# Side-chain swaps in a nanobody against a Haloarchaeobius LuxR-family protein

The site on this LuxR-family regulatory protein from Haloarchaeobius is mostly helical, and it mixes nonpolar side chains with acidic and basic ones. A binder has to cover the greasy parts without stranding a charge away from water or meeting it with a like charge. All structures and binding outcomes here are computer predictions, not measurements.

Target sequence: MPATTPFSASRVADVACDRGVDSDRLADALATIHADLAEGGDAVKRHYDDEYDQPWHATEDGLATVLFIGTDVWTQLGERLDLPAELRDAAMAVHAAFARDVMDESVPGSEPLVLPSSRVASLVRAGLSLRQAQVQVLRNEGRSQRAIADALGLDVGTVKTHAYRIDRKVDEARALLAAVDDGED

Starting nanobody: QVQLQESGGGLVQAGGSLRLSCAASGRTNRISNMGWFRQAPGKEREFVAAINPIFGLTNYADSVKGRFTISRDNAKNTVYLQMNSLKPEDTAVYYCAASESYDPDAEYDYWGQGTQVTVSS

In silico complex, binder last:
Amino acid sequence: MPATTPFSASRVADVACDRGVDSDRLADALATIHADLAEGGDAVKRHYDDEYDQPWHATEDGLATVLFIGTDVWTQLGERLDLPAELRDAAMAVHAAFARDVMDESVPGSEPLVLPSSRVASLVRAGLSLRQAQVQVLRNEGRSQRAIADALGLDVGTVKTHAYRIDRKVDEARALLAAVDDGED
Amino acid sequence: QVQLQESGGGLVQAGGSLRLSCAASGRTNRISNMGWFRQAPGKEREFVAAINPIFGLTNYADSVKGRFTISRDNAKNTVYLQMNSLKPEDTAVYYCAASESYDPDAEYDYWGQGTQVTVSS
């Protein structure tokens, strides 16, 4: 399965090489971090919006957000996910390189964290897989299935399968609501 | 597999201050929210404050904003509730709670036994 993170395979490989870690292990660590934050990223982002009265740096595709956090946060994430320190530090470097590519600014005394956007996180909390949530965000922007496939590194058939499964989940939710409402009478 | 132990409750006069502590033990690395709820006699349990120990993000009930401060000491796996400008209506049993969900509105999985706070007129 193609990676669900916004990081390119070449970026991951370059950082892994520079830091002497296995590239597949780094890719797995990055995916684990991103998926874990999919459940909570909306709450985290709302807090920063409320505290700082600004949107933090959403990517153009609407799939990720870049926040600047304290180094202690990375330590805590590594502990939460049982990540070896070398993989945690390599993952931090991948996030930093990504932030430099999409932004010209940094916040002194902080580290960037790339997490799923609020739109992706909301769909995951509603019951979509992380990949399905990404497909649905791009569908909501009006992108064609081919454009979605290109943006996510998938073939069009895979995008069609995700779209079908999303639509089934929506139909099931509508049926559940109808059944519960009928039972109340 | 997580145990929560509250301390610091007691009797205090209105306008006074009290600091509650909640120490977490066991497998604590998965905790994404810790917080405080309170229940007065004959009333429903209500949310007071929560902190995400990973991000340090805080949330407060409107009734305590500006008077209560939640904080953490990750080295001790402990969360504190500093309660200032206490009012008789703050009288309740205060329960520490923890969740593995990042969402402070999600159900809390772990609960302490509670500590009594009594604010006299």

Residues are numbered sequentially along each chain, not by an antibody scheme. Every swap is in the nanobody, and each design is compared with its parent, the best design up to that point.

Design 1. P53L/L57F changes CDR2, where P53 grazes target Q76 and L57 rests against target V44, H47 and Y48. Predicted affinity increases, and this design becomes the parent. L53 still only grazes Q76, F57 lies against V44 and H47, and binder D103 gains a salt bridge to target R125. The larger nonpolar side chains may seat the loop better, but neither swap can be credited separately.

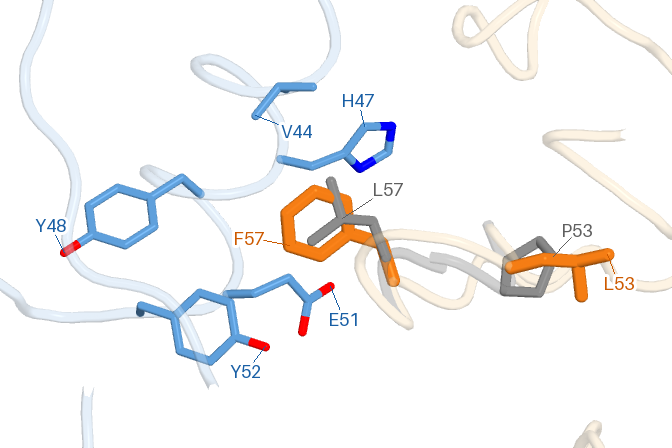
P53L/L57F near target V44, H47, Y48, E51 and Y52, with old side chains in gray, new ones in orange and target residues in blue. Each close-up shows one of several predicted models, with close polar atoms joined by dashes; the text goes by what most predictions agree on, which may be fewer bonds.

Design 2. I31L replaces a CDR1 residue that just brushes target R80. Predicted affinity is essentially unchanged, and the parent stays. Leucine makes the same faint contact, so branching seems to matter little at this peripheral spot. The bridge from binder D103 to target R125 disappears at no evident cost.

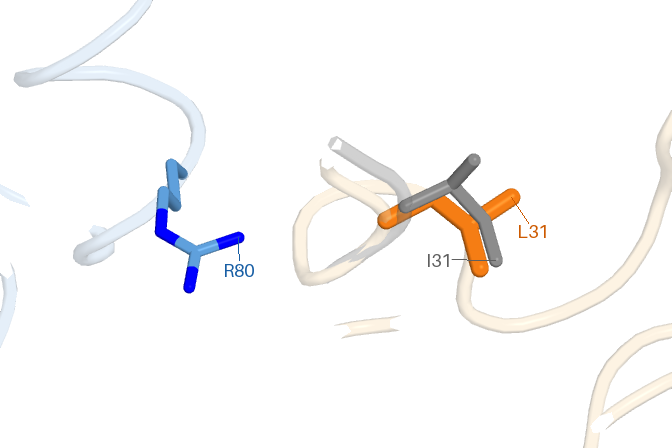
I31L beside target R80.

Design 3. F55Y adds a hydroxyl to the CDR2 ring that sits among target L37, V44, I69, V73 and L113. The result is a poorer predicted binder and is dropped. Y55 keeps V44 and V73 but loses the rest of the pocket, and the D103 bridge is also absent. These nonpolar side chains offer a hydroxyl no partner, which probably keeps the ring from settling in.

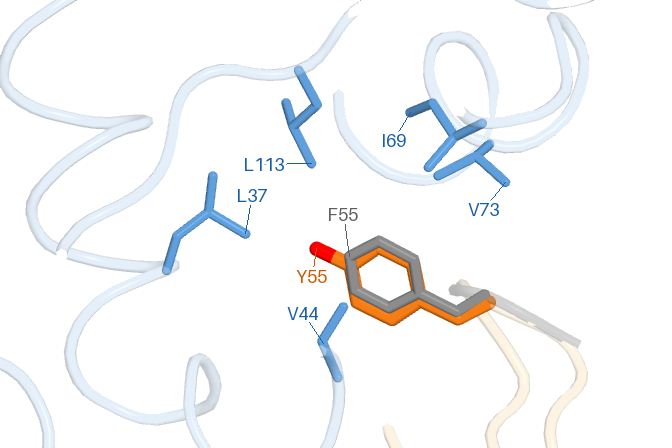
F55Y among target L37, V44, I69, V73 and L113.

Design 4. I54P/F57L alters I54, which lies against target Q76, L77 and R80, and F57, which covers target V44 and H47. Predicted affinity decreases sharply, so both swaps are discarded. L57 touches V44, H47 and Y48 as it did at the start, while P54 only skims its neighbors and the D103 bridge is lost. Proline, short and restrictive to the backbone, is the likelier cause, though it is not tested alone.

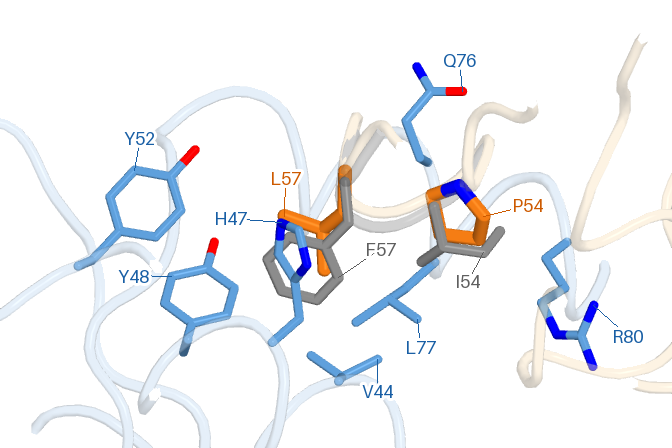
I54P/F57L with target V44, H47, Y48, Q76, L77 and R80.

Design 5. F55K puts lysine in place of the ring held by target L37, V44, I69, V73 and L113. This is a much poorer predicted binder and is not kept. No reliable bound arrangement emerges, so there are no new contacts to read. Burying a charge in this pocket would be costly, which fits the milder penalty for tyrosine.

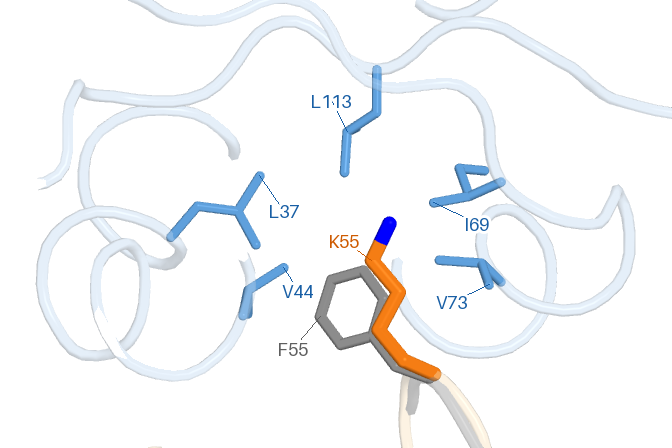
F55K laid onto the parent's pose, with target L37, V44, I69, V73 and L113.

Design 6. Y102E replaces a CDR3 tyrosine that hydrogen-bonds to target D36 and R80 and rests against them and G40. Predicted affinity decreases steeply, and the parent stands. E102 forms a salt bridge with R80, but it also comes close to the acidic D36 and touches E39. Binder N29 and R30 lose polar links to the target too. Repulsion and lost nonpolar surface probably outweigh the new ion pair.

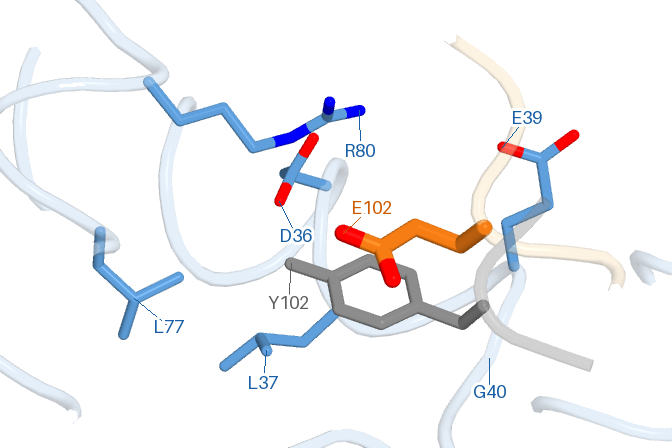
Y102E near target D36, E39, G40 and R80.

Design 7. T58L changes a CDR2 residue with no persistent contact with the target. It gives a better predicted binder, which becomes the parent and carries P53L/L57F/T58L. L58 has no persistent contact either, and binder N74 loses its hold on target Q76. The contacts do not explain the gain, though an effect on loop shape is possible.

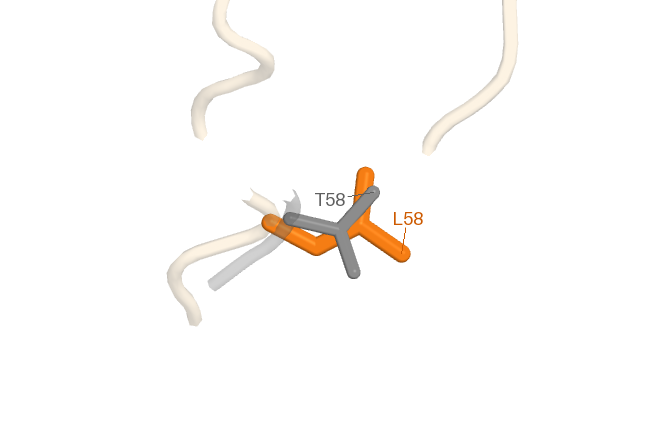
T58L, with no target residue near enough to be drawn.

Design 8. I54K/D103Q swaps I54, set against target Q76, L77 and R80, and CDR3's D103, here only lightly touching target A43 and R46. Predicted affinity decreases greatly, and neither swap is kept. The complex has no dependable pose. Lysine would bring positive charge next to R80, and glutamine removes a negative charge near R46, so either could contribute.

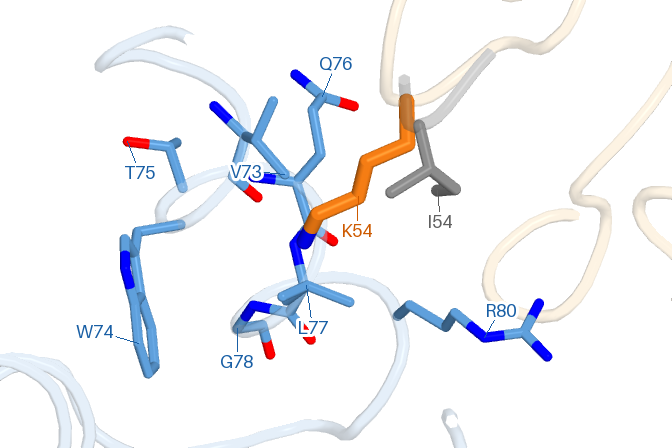
I54K laid onto the parent's pose, near target V73, Q76, L77 and R80.

Design 9. Y102F removes the hydroxyl from a tyrosine that hydrogen-bonds to target D36 and R80 and also contacts L37 and G40. The design is a poorer predicted binder and is set aside. F102 touches the same residues without the hydrogen bonds. This suggests that an aromatic ring here needs those bonds to offset its placement between charged groups.

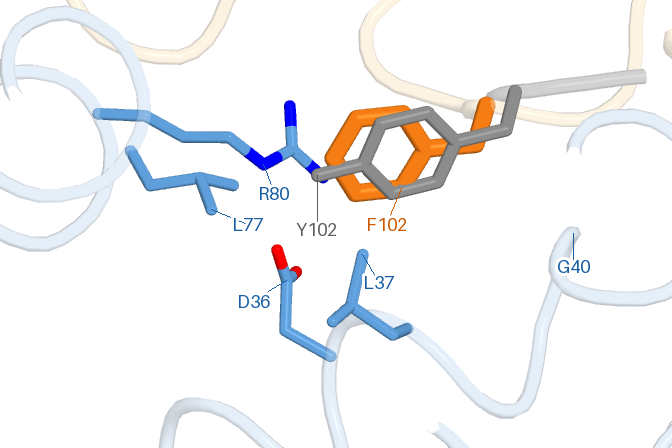
Y102F with target D36, L37, G40 and R80.

Design 10. F57N puts a small amide where the ring spans target V44, H47 and Y48. Predicted affinity holds about level, so the parent retains F57. N57 touches only H47, while binder F55 picks up Y48. That compensation may be why position 57 tolerates a polar residue, and it cautions against crediting F57 for design 1.

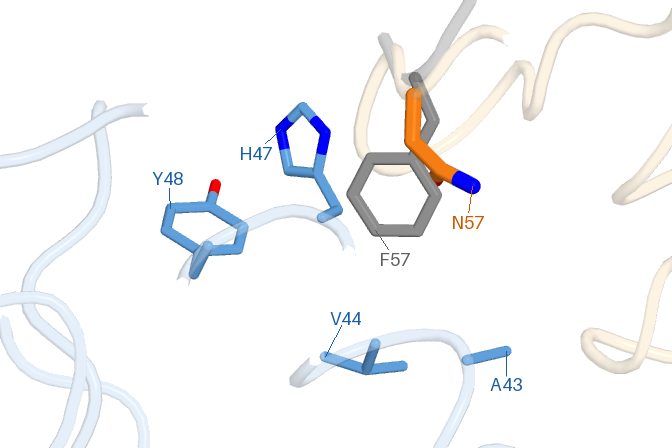
F57N beside target V44, H47 and Y48.

Design 11. I54V shortens the side chain that meets target Q76, L77 and R80. Predicted affinity stays about the same, and I54 remains. Valine keeps Q76 and L77 but no longer reaches R80. A branched nonpolar residue appears sufficient even without that reach.

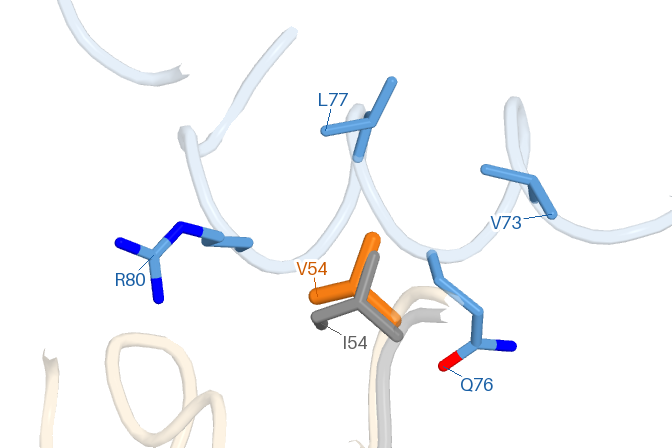
I54V with target Q76, L77 and R80.

Design 12. S32F enlarges a CDR1 serine that, in this parent, is in only faint contact with target R80. A much poorer predicted binder results, and the swap is dropped. F32 presses against R80, as do binder N29 and L53, and T28 gains a backbone hydrogen bond to it. Binder R30, however, loses its own backbone bond and contact there. The bulky ring probably disturbs how CDR1 fits around the arginine, despite the added contacts.

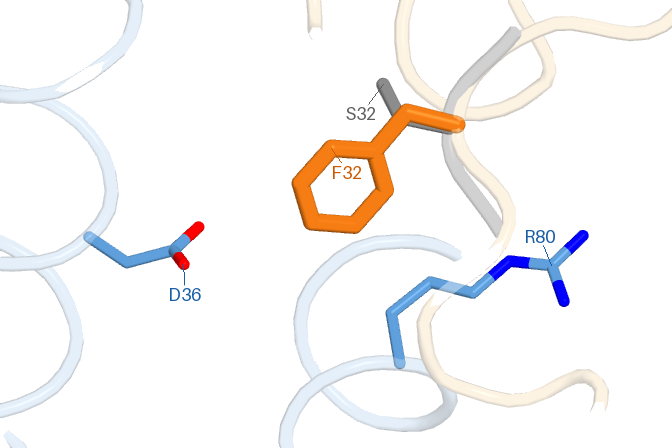
S32F near target D36 and R80.

Design 13. Y108W changes a CDR3 residue that has no lasting contact with the target. There is no appreciable change in predicted affinity, and the parent is kept. W108 also stays clear of the target, so the larger ring presumably has nothing to add.

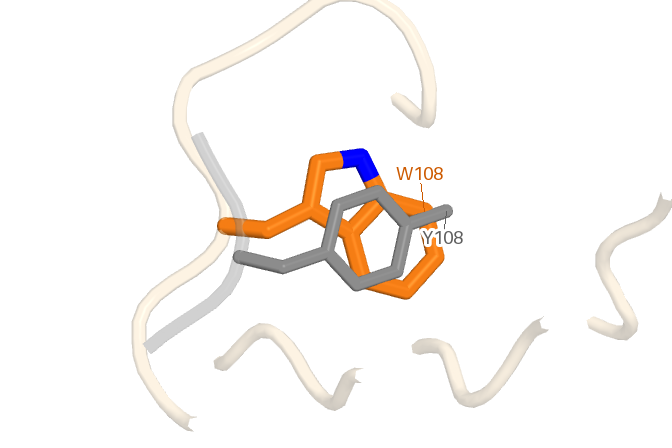
Y108W, with no target residue within drawing range.

Design 14. Y102I puts an aliphatic side chain in place of the tyrosine that bonds to target D36 and R80 and contacts L37 and G40. Predicted affinity increases, and the new parent carries P53L/L57F/T58L/Y102I. I102 nestles against D36, L37, E39 and R80. Binder S32 now hydrogen-bonds to R80 and F57 extends to target E51 and Y52, although N29 loses its bond to the R80 backbone. Tyrosine's hydrogen bonds are thus dispensable. Since phenylalanine also lacks them and fares worse, the advantage probably lies in isoleucine's compact, branched shape.

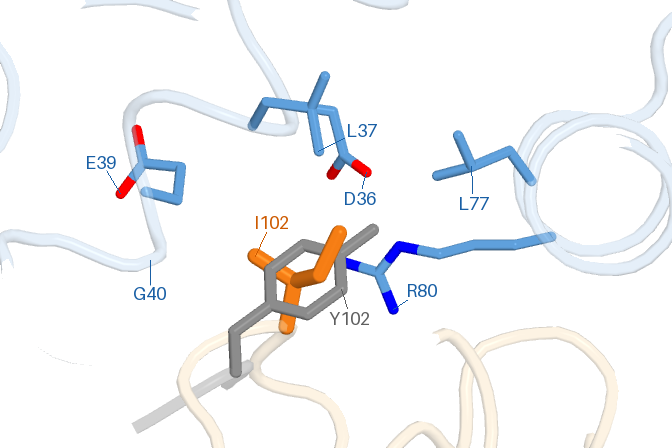
Y102I among target D36, L37, E39 and R80.

Design 15. I102V/P104G trims two CDR3 residues: I102, against target D36, L37, E39 and R80, and P104, against target A43, V44 and H47. Predicted affinity decreases heavily, and the parent is unchanged. V102 touches only L37 and G40, and G104 makes no steady contact. Binder S32 and F57 lose the contacts they had just gained, while N29 regains backbone bonds to the target. Lost surface and a floppier loop are plausible causes, but the swaps cannot be separated.

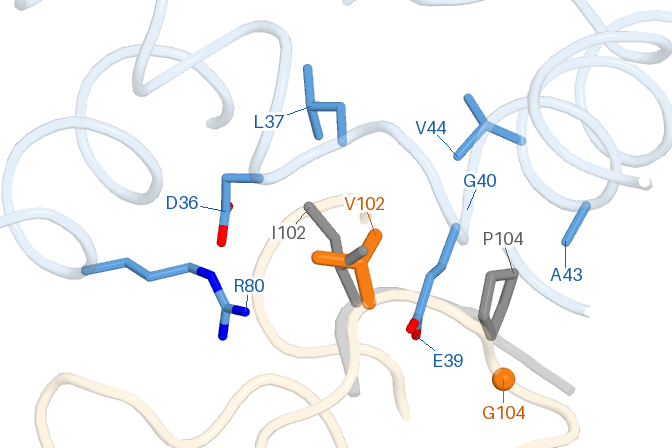
I102V/P104G with target D36, L37, E39, A43, V44 and R80.

Design 16. S32E/D105S changes S32, which hydrogen-bonds to target R80, and CDR3's D105, which touches target A43, forms a salt bridge with R46 and hydrogen-bonds to H47. The pair makes a far poorer predicted binder and is not kept. E32 pairs with R80 but sits near the like-charged D36, echoing design 6, and S105 loses hold of the target. Backbone bonds from binder L58 and E100 also vanish. Both repulsion and the missing R46 bridge could contribute.

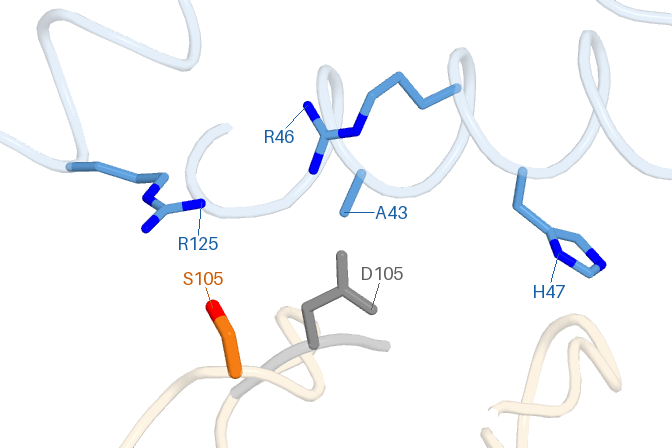
D105S near target A43, R46, H47 and R125.

The best overall is design 14, with P53L/L57F/T58L/Y102I. It is a far better predicted binder than the start, and its interface is modelled with confidence.

Final sequence: QVQLQESGGGLVQAGGSLRLSCAASGRTNRISNMGWFRQAPGKEREFVAAINLIFGFLNYADSVKGRFTISRDNAKNTVYLQMNSLKPEDTAVYYCAASESIDPDAEYDYWGQGTQVTVSS

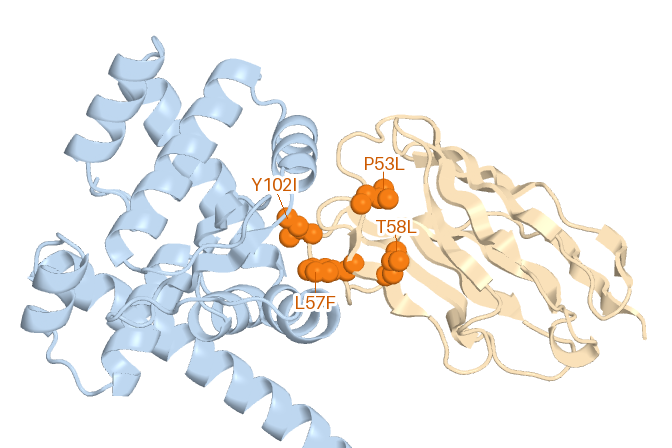
The whole final complex, with the target in pale blue, the binder in pale orange and side chains that differ from the start as orange spheres.

The predictions favor a binder built around F55, with its unsubstituted ring in the target pocket of L37, V44, I69, V73 and L113. Beside it, position 54 suits isoleucine or valine against target Q76 and L77. Around target R80, they favor a small serine at binder position 32 and isoleucine at 102. Binder P104 and D105 are worth retaining for their fit along target A43, V44, R46 and H47, though each is changed only alongside another swap. Leucine at 58 helps for unclear reasons, and positions 31, 57 and 108 tolerate the alternatives tried alone.

The predictions disfavor a hydroxyl or charge at 55, a bulky ring at 32 and phenylalanine at 102. Proline and lysine at 54 are suspect on the evidence of paired swaps. Acidic side chains aimed at target R80 from 32 or 102 are also best avoided, probably because target D36 lies so close.